Client: The target is the curli assembly protein CsgC from Limnobaculum.

Target sequence: MSFLLAAALSNQLWFSTQQDAGNYTITPMVNLDSNCECTVSIEVQRKGSQGESRSLQQSHISLEGKKERALGQMKLNISQDDRVNITVTLSNGGNIEMKKQWSSSSKM

Starting nanobody, numbered sequentially: QVQLVETGGGLVQPGGSLRLSCTASGFTFDLPYENWVRQAPGKGLEWLSGIDVDSGKTYYADSVKGRFTISRDNAKNTLYLQMNSLQPDDTAVYFCAKSDQLFKGGAIGSEGAIWGQGTQVTVSS

In silico complex, binder last:
């Protein structure tokens, strides 16, 4: 049992999700080993039978190392006919370059 | 599940060139960064290069910039590392890895990363 959690010191980026039928609350979360003056980019792409849309938001954020932080929160209504992809990118132009994608149809 | 297989290692003289290949046996949707990492005898892991498979943007460690080139053939699901001007200090086992991040800056081996088995490169006269 002495092994194995040392790898948990790596930088982490993930989604916290909550779903009630077609209503999703999606929160990108980060925990970095060291401080970062980072750019956060959140891209939302929706494709459905009625067409496509894309939004991109970028912001600068000061992140404290070794501390879990929400990068934003998105509340989306997603019908069964739509596919939504959310891409969150975290970068400081140097040693931090991370990306996570959430998809409404990840089981396919 | 996905497996990565590196090929192209071998013995080369100083100043020579090799191209490494890393072929994936399946698809991942959550691991858009592909990294090359090496481990020299008796040393830790060193990140060399990476690519964001979505954008095609490439990244290099300062120690290999100008000598190594990362590229990808999407149709073959294969990652490449072209290594030129090889020197004895480049002797190592070379690994490819798929991850949600670049391993630049010492954070090598993120949770959920997929690694190949490695290929030996030996630079010796």
């Amino acid at each position: 049992m002495s092994f194995l959690l040392a790898a948990a010191l790596s930088n982490q980026l993930w989604f916290s999700t909550q779903q009630d039928a077609g209503n999703y609350t999606i929160t990108p979360m980060v925990n970095l080993d060291s401080n970062c003056e980072c750019t956060v980019s959140i891209e939302v792409q929706r494709k459905g039978s009625q067409g496509e849309s894309r939004s991109l938001q970028q912001s600068h954020i000061s992140l404290e190392g070794k501390k879990e932080r929400a990068l934003g929160q998105m509340k989306l209504n997603i019908s069964q006919d739509d596919r939504v992809n959310i891409t969150v990118t975290l970068s400081n132009g140097g040693n931090i370059e991370m990306k996570k994608q959430w998809s409404s149809s990840s089981k396919m | 599940q996905v497996q990565l297989v590196e090929t192209g290692g071998g013995l080369v003289q100083p100043g020579g060139s090799l191209r490494l290949s890393c072929t994936a046996s399946g698809f991942t949707f959550d691991l858009p960064y592909e990294n090359w990492v090496r481990q020299a005898p008796g040393k830790g892991l060193e990140w060399l290069s990476g690519i964001d498979v979505d954008s095609g943007k490439t990244y290099y460690a300062d120690s290999v910039k100008g000598r190594f080139t990362i590229s990808r053939d999407n149709a073959k699901n294969t990652l490449y590392l072209q290594m030129n001007s090889l020197q004895p200090d480049d002797t190592a086992v070379y690994f490819c890895a798929k991850s949600d991040q670049l391993f630049k800056g010492g954070a090598i081996g993120s949770e959920g990363a997929i690694w190949g088995q490695g290929t030996q490169v030996t630079v010796s006269s």

Consultant: Every structure and binding outcome discussed here is computed, and none is measured.

Client: What does D30G/D100E/Q101M/S110D do in the first round?

Consultant: It gives a poorer predicted binder, so the starting sequence remains the working design. In the binder's CDR3, D100 makes a backbone hydrogen bond with target K99 and a salt bridge with target K100, while Q101 hydrogen-bonds to the backbone of target N11. Glutamate lengthens the acid and methionine removes the amide, so either could disturb those bonds. The variant has no reliable pose, however, and no single mutation can be blamed.

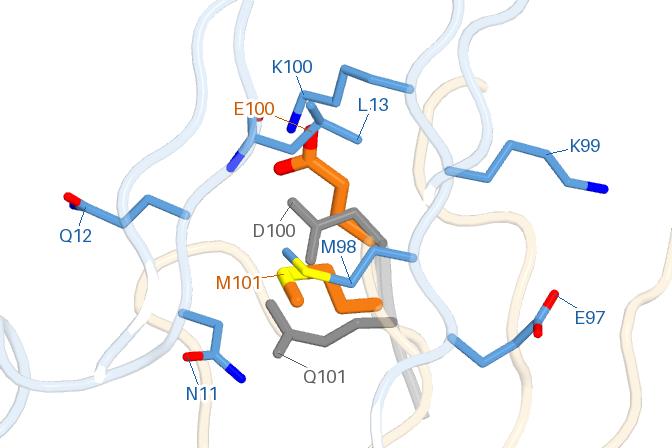
D100E/Q101M is overlaid on the earlier pose, with old side chains gray, new ones orange and target residues, including N11, K99 and K100, blue. In every panel, a dashed line is a polar contact in that particular model; the text goes by what most predictions agree on, which may be fewer bonds.

Client: How about D54Q/K104N/G105T/A107L?

Consultant: That set is expected to hurt. Binder D54, in CDR2, forms a salt bridge with target K99, which neutral glutamine cannot do. In CDR3, K104 lies against target G94 and N95, and asparagine has less reach. Both losses are plausible causes, though the new contacts are uncertain.

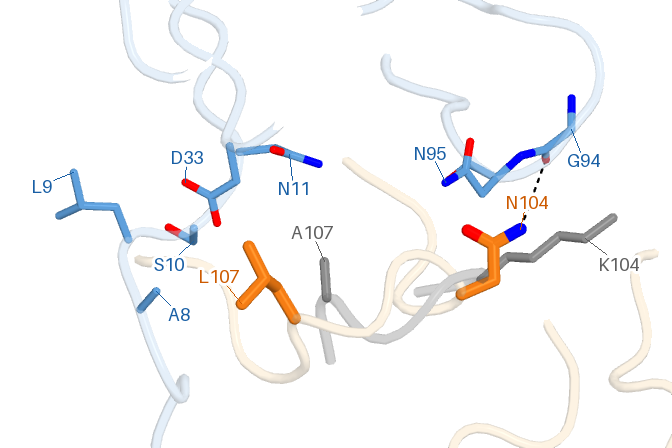
K104N/A107L is shown with target L9, S10, G94 and N95.

Client: And Y33Q/D100E/K104Y/G105L?

Consultant: This is also a poorer predicted binder. The binder's Y33, in CDR1, hydrogen-bonds to target E97 and rests across E97, M98 and K99. Glutamine can still hydrogen-bond but lacks the broad ring. With CDR3 changing too, and no dependable placement for the variant, the ring's importance is only an inference.

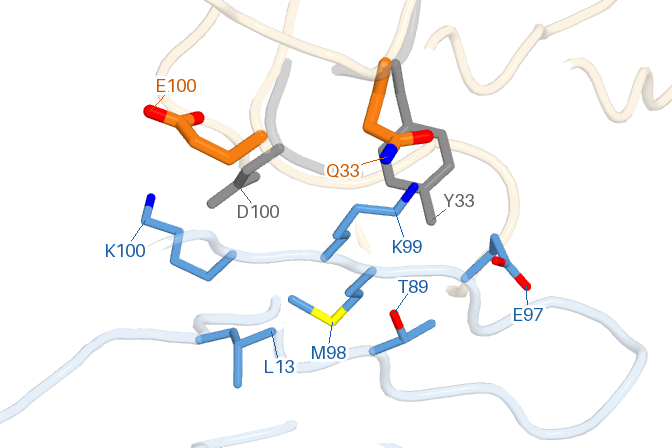
Y33Q/D100E is laid onto the earlier pose beside target E97, M98, K99 and K100.

Client: What happens with P32F/D100E/Q101M/K104R?

Consultant: Predicted binding is poorer, and the working design stays. Binder P32, in CDR1, sits against target K99, while the CDR3 residues being replaced hold target K100, N11 and the loop at G94. The variant cannot be placed with confidence, so this round cannot separate their effects.

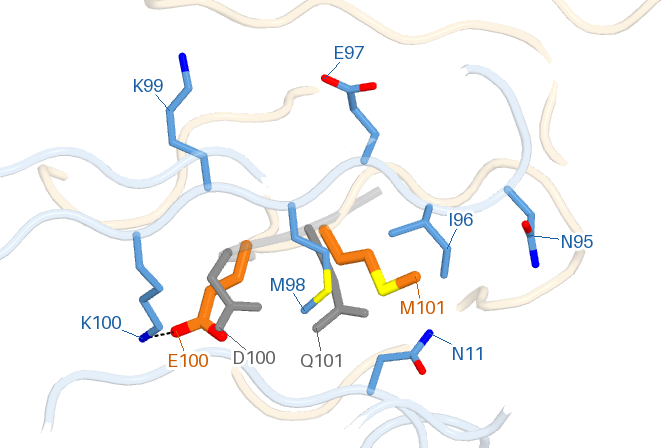
D100E/Q101M appears with target N11, M98, K99 and K100.

Client: What about Y59K on its own?

Consultant: It is expected to hurt. This CDR2 tyrosine leans on target E97. A lysine might seem a natural partner for that glutamate, yet no convincing pose emerges. Perhaps the ring's flat surface suits the spot better than a flexible positive chain does.

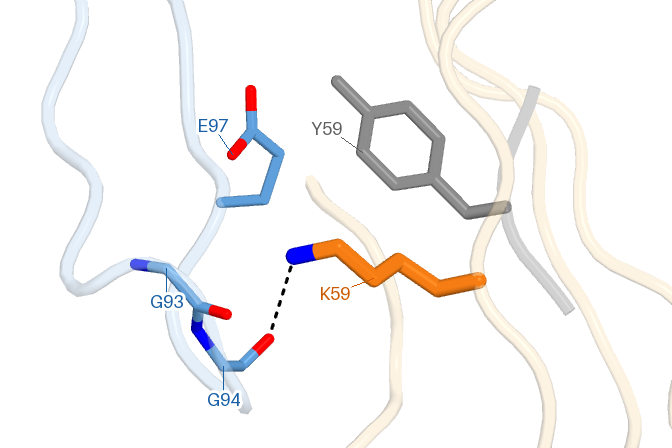
Y59K is shown with target G93, G94 and E97.

Client: And S110N alone?

Consultant: Predicted binding is about the same, so the mutation is not kept. Serine at this CDR3 position only grazes target S10, and asparagine does likewise. One small polar side chain replaces another at the rim without gaining a partner.

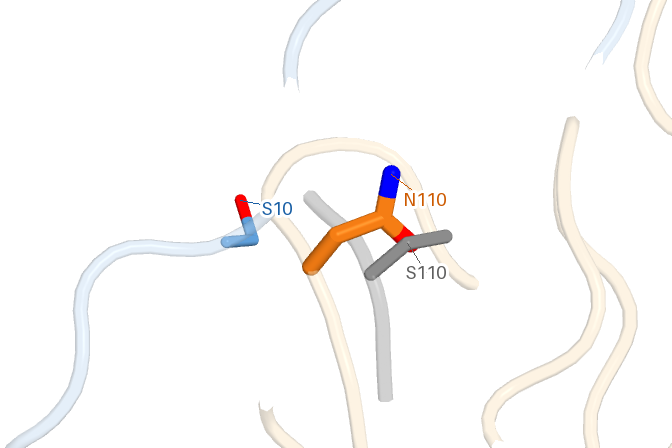
S110N is shown beside target S10.

Client: How does D30G/Q101M/S110G/E111S fare?

Consultant: It comes out as a poorer predicted binder, with no settled pose. On the binder, D30 in CDR1 has no steady partner, and S110 and E111 merely brush the target around S10. Binder Q101 has the most to lose, with its bond to target N11, although the new glycines could also loosen the loops.

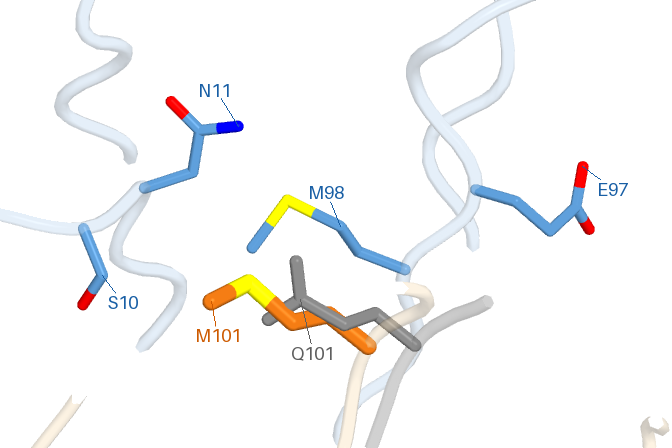
Q101M is drawn with target S10, N11, E97 and M98.

Client: What comes of P32D/Y33N/D54A/D100Y?

Consultant: These mutations are expected to hurt. They remove the binder acids that pair with target K99 and K100, along with the ring spanning target E97 to K99. The new aspartate at binder position 32 apparently does not compensate, though the variant's contacts are too uncertain to read.

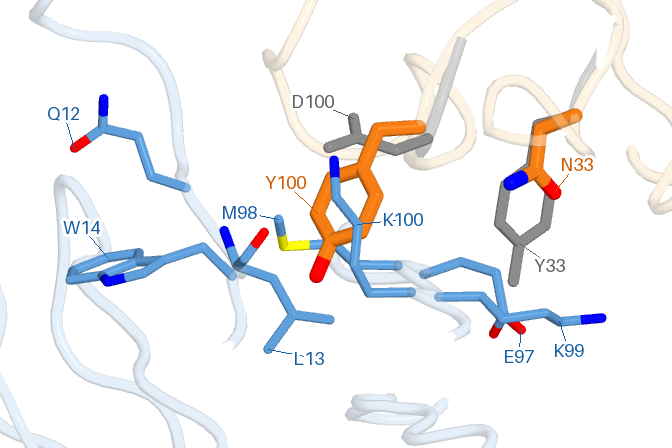
Y33N/D100Y is superimposed on the earlier pose near target E97, M98, K99 and K100.

Client: And F29Y/P32E/Y59N/S110Q?

Consultant: That leaves predicted binding essentially unchanged, and it is not carried forward. Binder Y29 remains peripheral, and E32 rests on target K99 as proline does. Binder N59 loses the contact with target E97, but Q110 reaches target L9 and hydrogen-bonds to the N11 backbone. Binder D30 also gains a salt bridge with target K100 and a bond to the backbone of target Q101. Gains and losses may cancel, so the tyrosine at 59 seems replaceable in some settings.

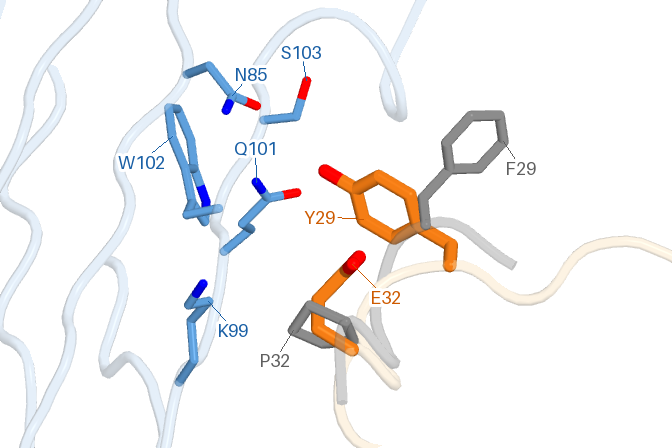
F29Y/P32E is shown with target N85, K99, Q101, W102 and S103.

Client: What is the outcome for D54G/Y59D/D100I/L102G?

Consultant: A poorer predicted binder, with no trustworthy pose. In CDR3, L102 and D100 pair backbone to backbone with target E97 and K99, much as neighbouring strands do. Glycine could make that stretch too flexible. The set also removes acids facing the target's lysines and puts one where target E97 might repel it.

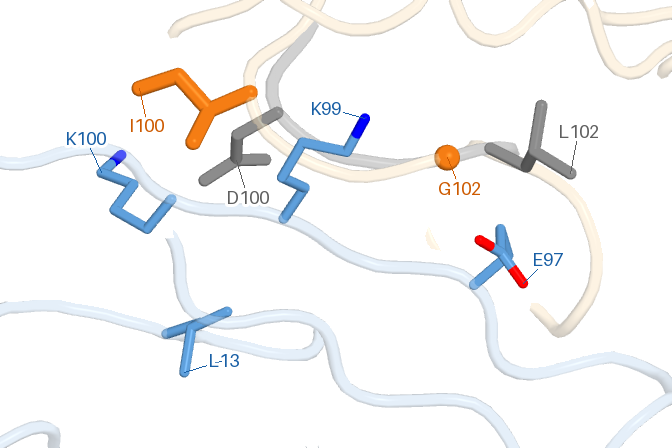
D100I/L102G is overlaid on the earlier pose with target L13, E97, K99 and K100.

Client: How about D30G/V53T/Q101M/K104R?

Consultant: This combination is expected to hurt as well. Neither binder D30 nor V53, in CDR2, touches the target steadily, and arginine preserves the charge at 104. Suspicion falls again on Q101M, which removes the amide facing target N11, but there is no clear pose to confirm it.

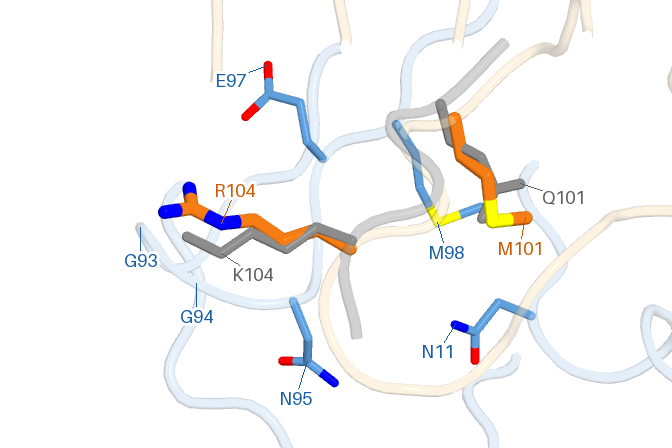
Q101M/K104R appears with target N11, G94, N95 and M98.

Client: And Y33W/D52N/D100E/G105A?

Consultant: The result is a poorer predicted binder. Binder D52, in CDR2, bridges to target K99 while sitting close to the like charge of target E97. Asparagine would ease that repulsion but sacrifice the salt bridge. Tryptophan at 33 and glutamate at 100 also need more room, and where they would settle is unresolved.

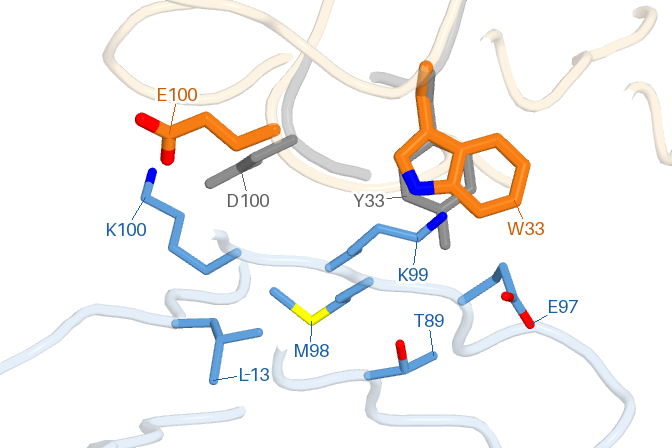
Y33W/D100E is laid onto the earlier pose beside target T89, E97, K99 and K100.

Client: What does P32F do by itself?

Consultant: It makes a far better predicted binder and becomes the working design. Proline contacts only target K99, whereas phenylalanine covers both K99 and target Q101. The ring probably suits the long carbon stems of those polar side chains, and losing proline may also free the CDR1 backbone. The gain comes even though binder Y33 loses its hydrogen bond to target E97. Since P32F also belongs to the poorer fourth-round variant, its companions there evidently mask the benefit.

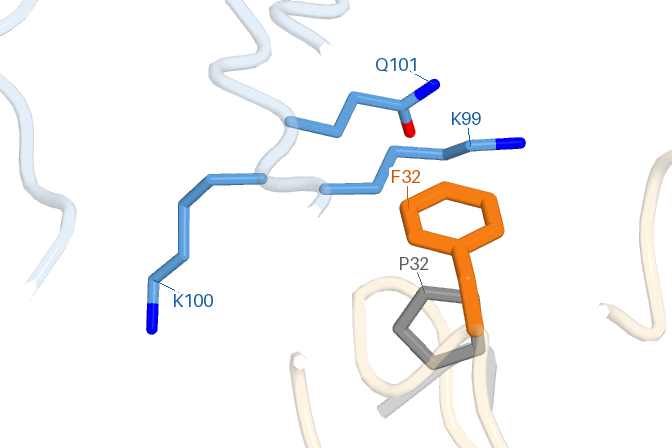
P32F is shown with target K99, K100 and Q101.

Client: From that design, what about D30G/D100E/Q101M/G109P?

Consultant: It is expected to hurt badly, and no credible pose remains. Binder D100 and Q101 still grip target K99, K100 and N11 in the working design, and both are altered here. Binder G109 only skims target S10, but proline could force CDR3 into a different shape.

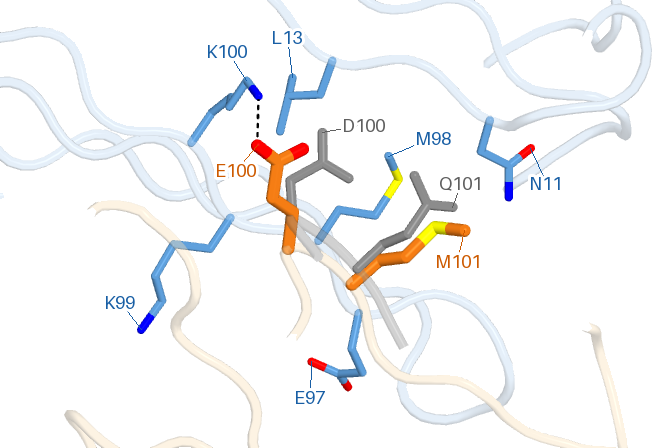
D100E/Q101M is drawn with target N11, L13, M98, K99 and K100.

Client: And D30G/Q101M/I108V/S110G?

Consultant: That is a far poorer predicted binder. Binder M101 still lies against target M98 and touches N11, but the hydrogen bond to the N11 backbone is gone. The other mutated positions have at most glancing contacts before and after. This suggests that packing cannot replace the glutamine's bond, although the glycines may contribute too.

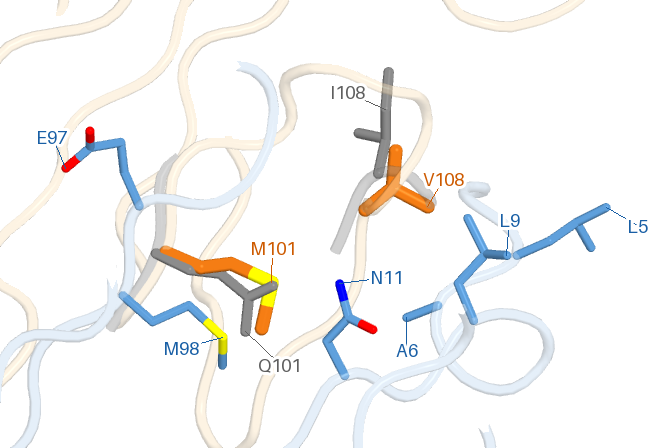
Q101M/I108V appears with target A6, L9, N11 and M98.

Client: How does K104R/A107S/I108V/S110N turn out?

Consultant: It is expected to help, and the whole set joins the working design. Binder R104 keeps the lysine's contacts with target G94 and N95 and adds a hydrogen bond to the G94 backbone. Binder N110 now bonds to the backbone of target N11 and rests on Q12, while S107 and V108 make little or no contact. In CDR1, D30 settles against target K100 and bonds to the backbone of target Q101, and Y33 regains its bond to target E97. Arginine and asparagine are good donors for exposed backbone, but neither earns sole credit, and S110N alone is neutral in the starting design.

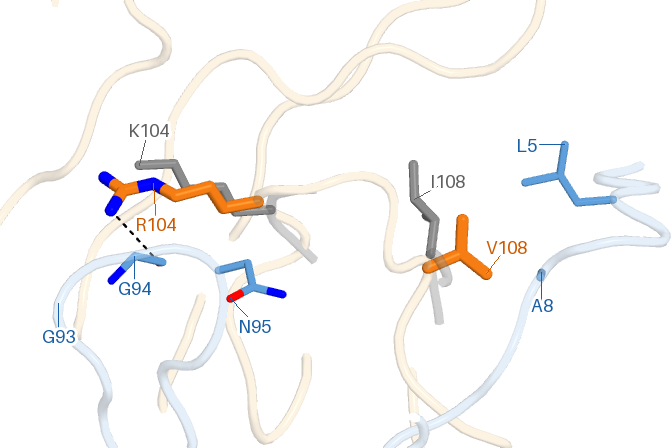
K104R/I108V is shown with target L5, A8, G94 and N95.

Client: What about F32L/D52E/Y59W/N110L?

Consultant: Predicted binding is far poorer, so the working design stands. Binder F32 by now spans target K99, K100 and Q101, but leucine misses K100, and binder D30 loses its hold on target K100 and Q101. Leucine at 110 gives up the bond to target N11. Binder E52 and W59 keep their predecessors' contacts, making the leucines the likelier causes.

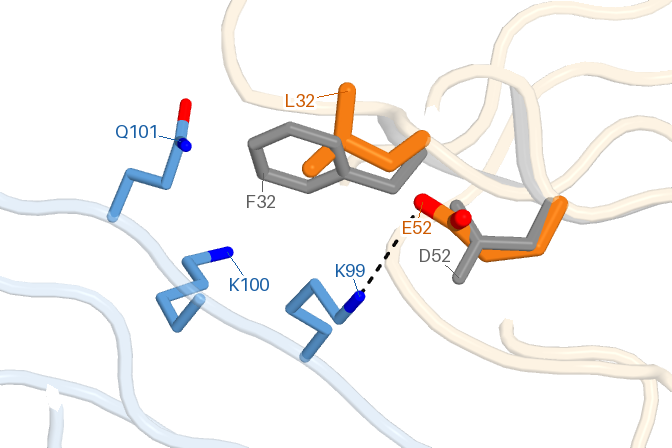
F32L/D52E is drawn beside target K99, K100 and Q101.

Client: And D30E/D100V/N110L/E111H?

Consultant: Those are expected to hurt greatly, and none is kept. In the working design, D30 and D100 both form salt bridges with target K100, while N110 and E111 hydrogen-bond to target N11 and Q12. Valine and leucine side chains offer neither charge nor hydrogen bonds, and the other mutations alter reach or charge. The variant has no reliable placement, so the cause remains an inference.

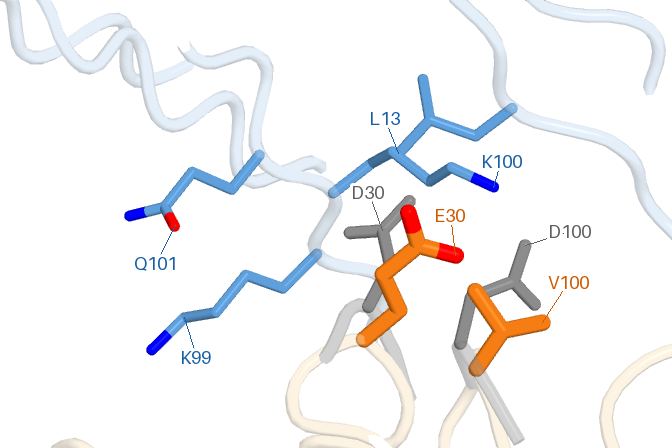
D30E/D100V appears with target L13, K99, K100 and Q101.

Client: Which design is best overall?

Consultant: The one carrying P32F/K104R/A107S/I108V/S110N. It is a far better predicted binder than the start, with a moderately confident modelled interface.

Its sequence is: QVQLVETGGGLVQPGGSLRLSCTASGFTFDLFYENWVRQAPGKGLEWLSGIDVDSGKTYYADSVKGRFTISRDNAKNTLYLQMNSLQPDDTAVYFCAKSDQLFRGGSVGNEGAIWGQGTQVTVSS

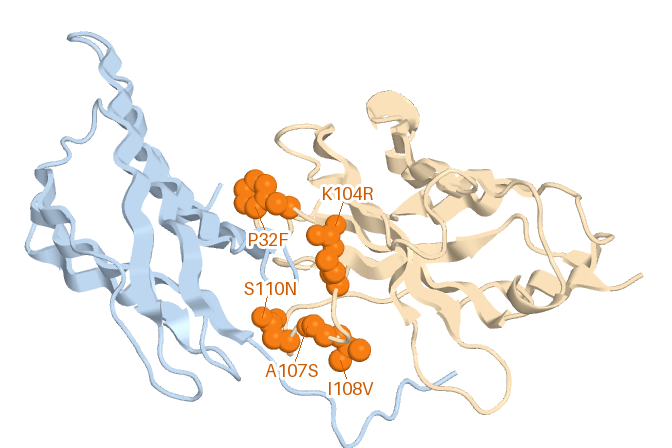
The whole final complex shows the target in pale blue, the binder in pale orange and the side chains that differ from the start as orange spheres.

Client: So what does this target want from a binder?

Consultant: The predictions favor covering the target strand from E97 to Q101 with aromatic rings and surrounding its lysines with acids. On the binder, F32, Y33 and Y59 supply the rings, with the clearest evidence for F32. Binder D52 and D54 pair with target K99, and binder D30 and D100 with target K100, while the backbone of D100 and L102 runs along that strand.

Around this core, they favor polar side chains that reach the target's backbone: binder Q101 and N110 to target N11, and binder R104 to target G94. Binder E111 bonds to target Q12, and framework residues L45, F95 and W115 give target F3 a hydrophobic seat, though no round tests that seat.

They argue against lysine at binder position 59, hydrophobic replacements at 101 or 110, changing D100 even to glutamate, and removing the acids facing target K99. Apart from Y59K, those warnings rest on combined mutations, so they are patterns rather than isolated effects.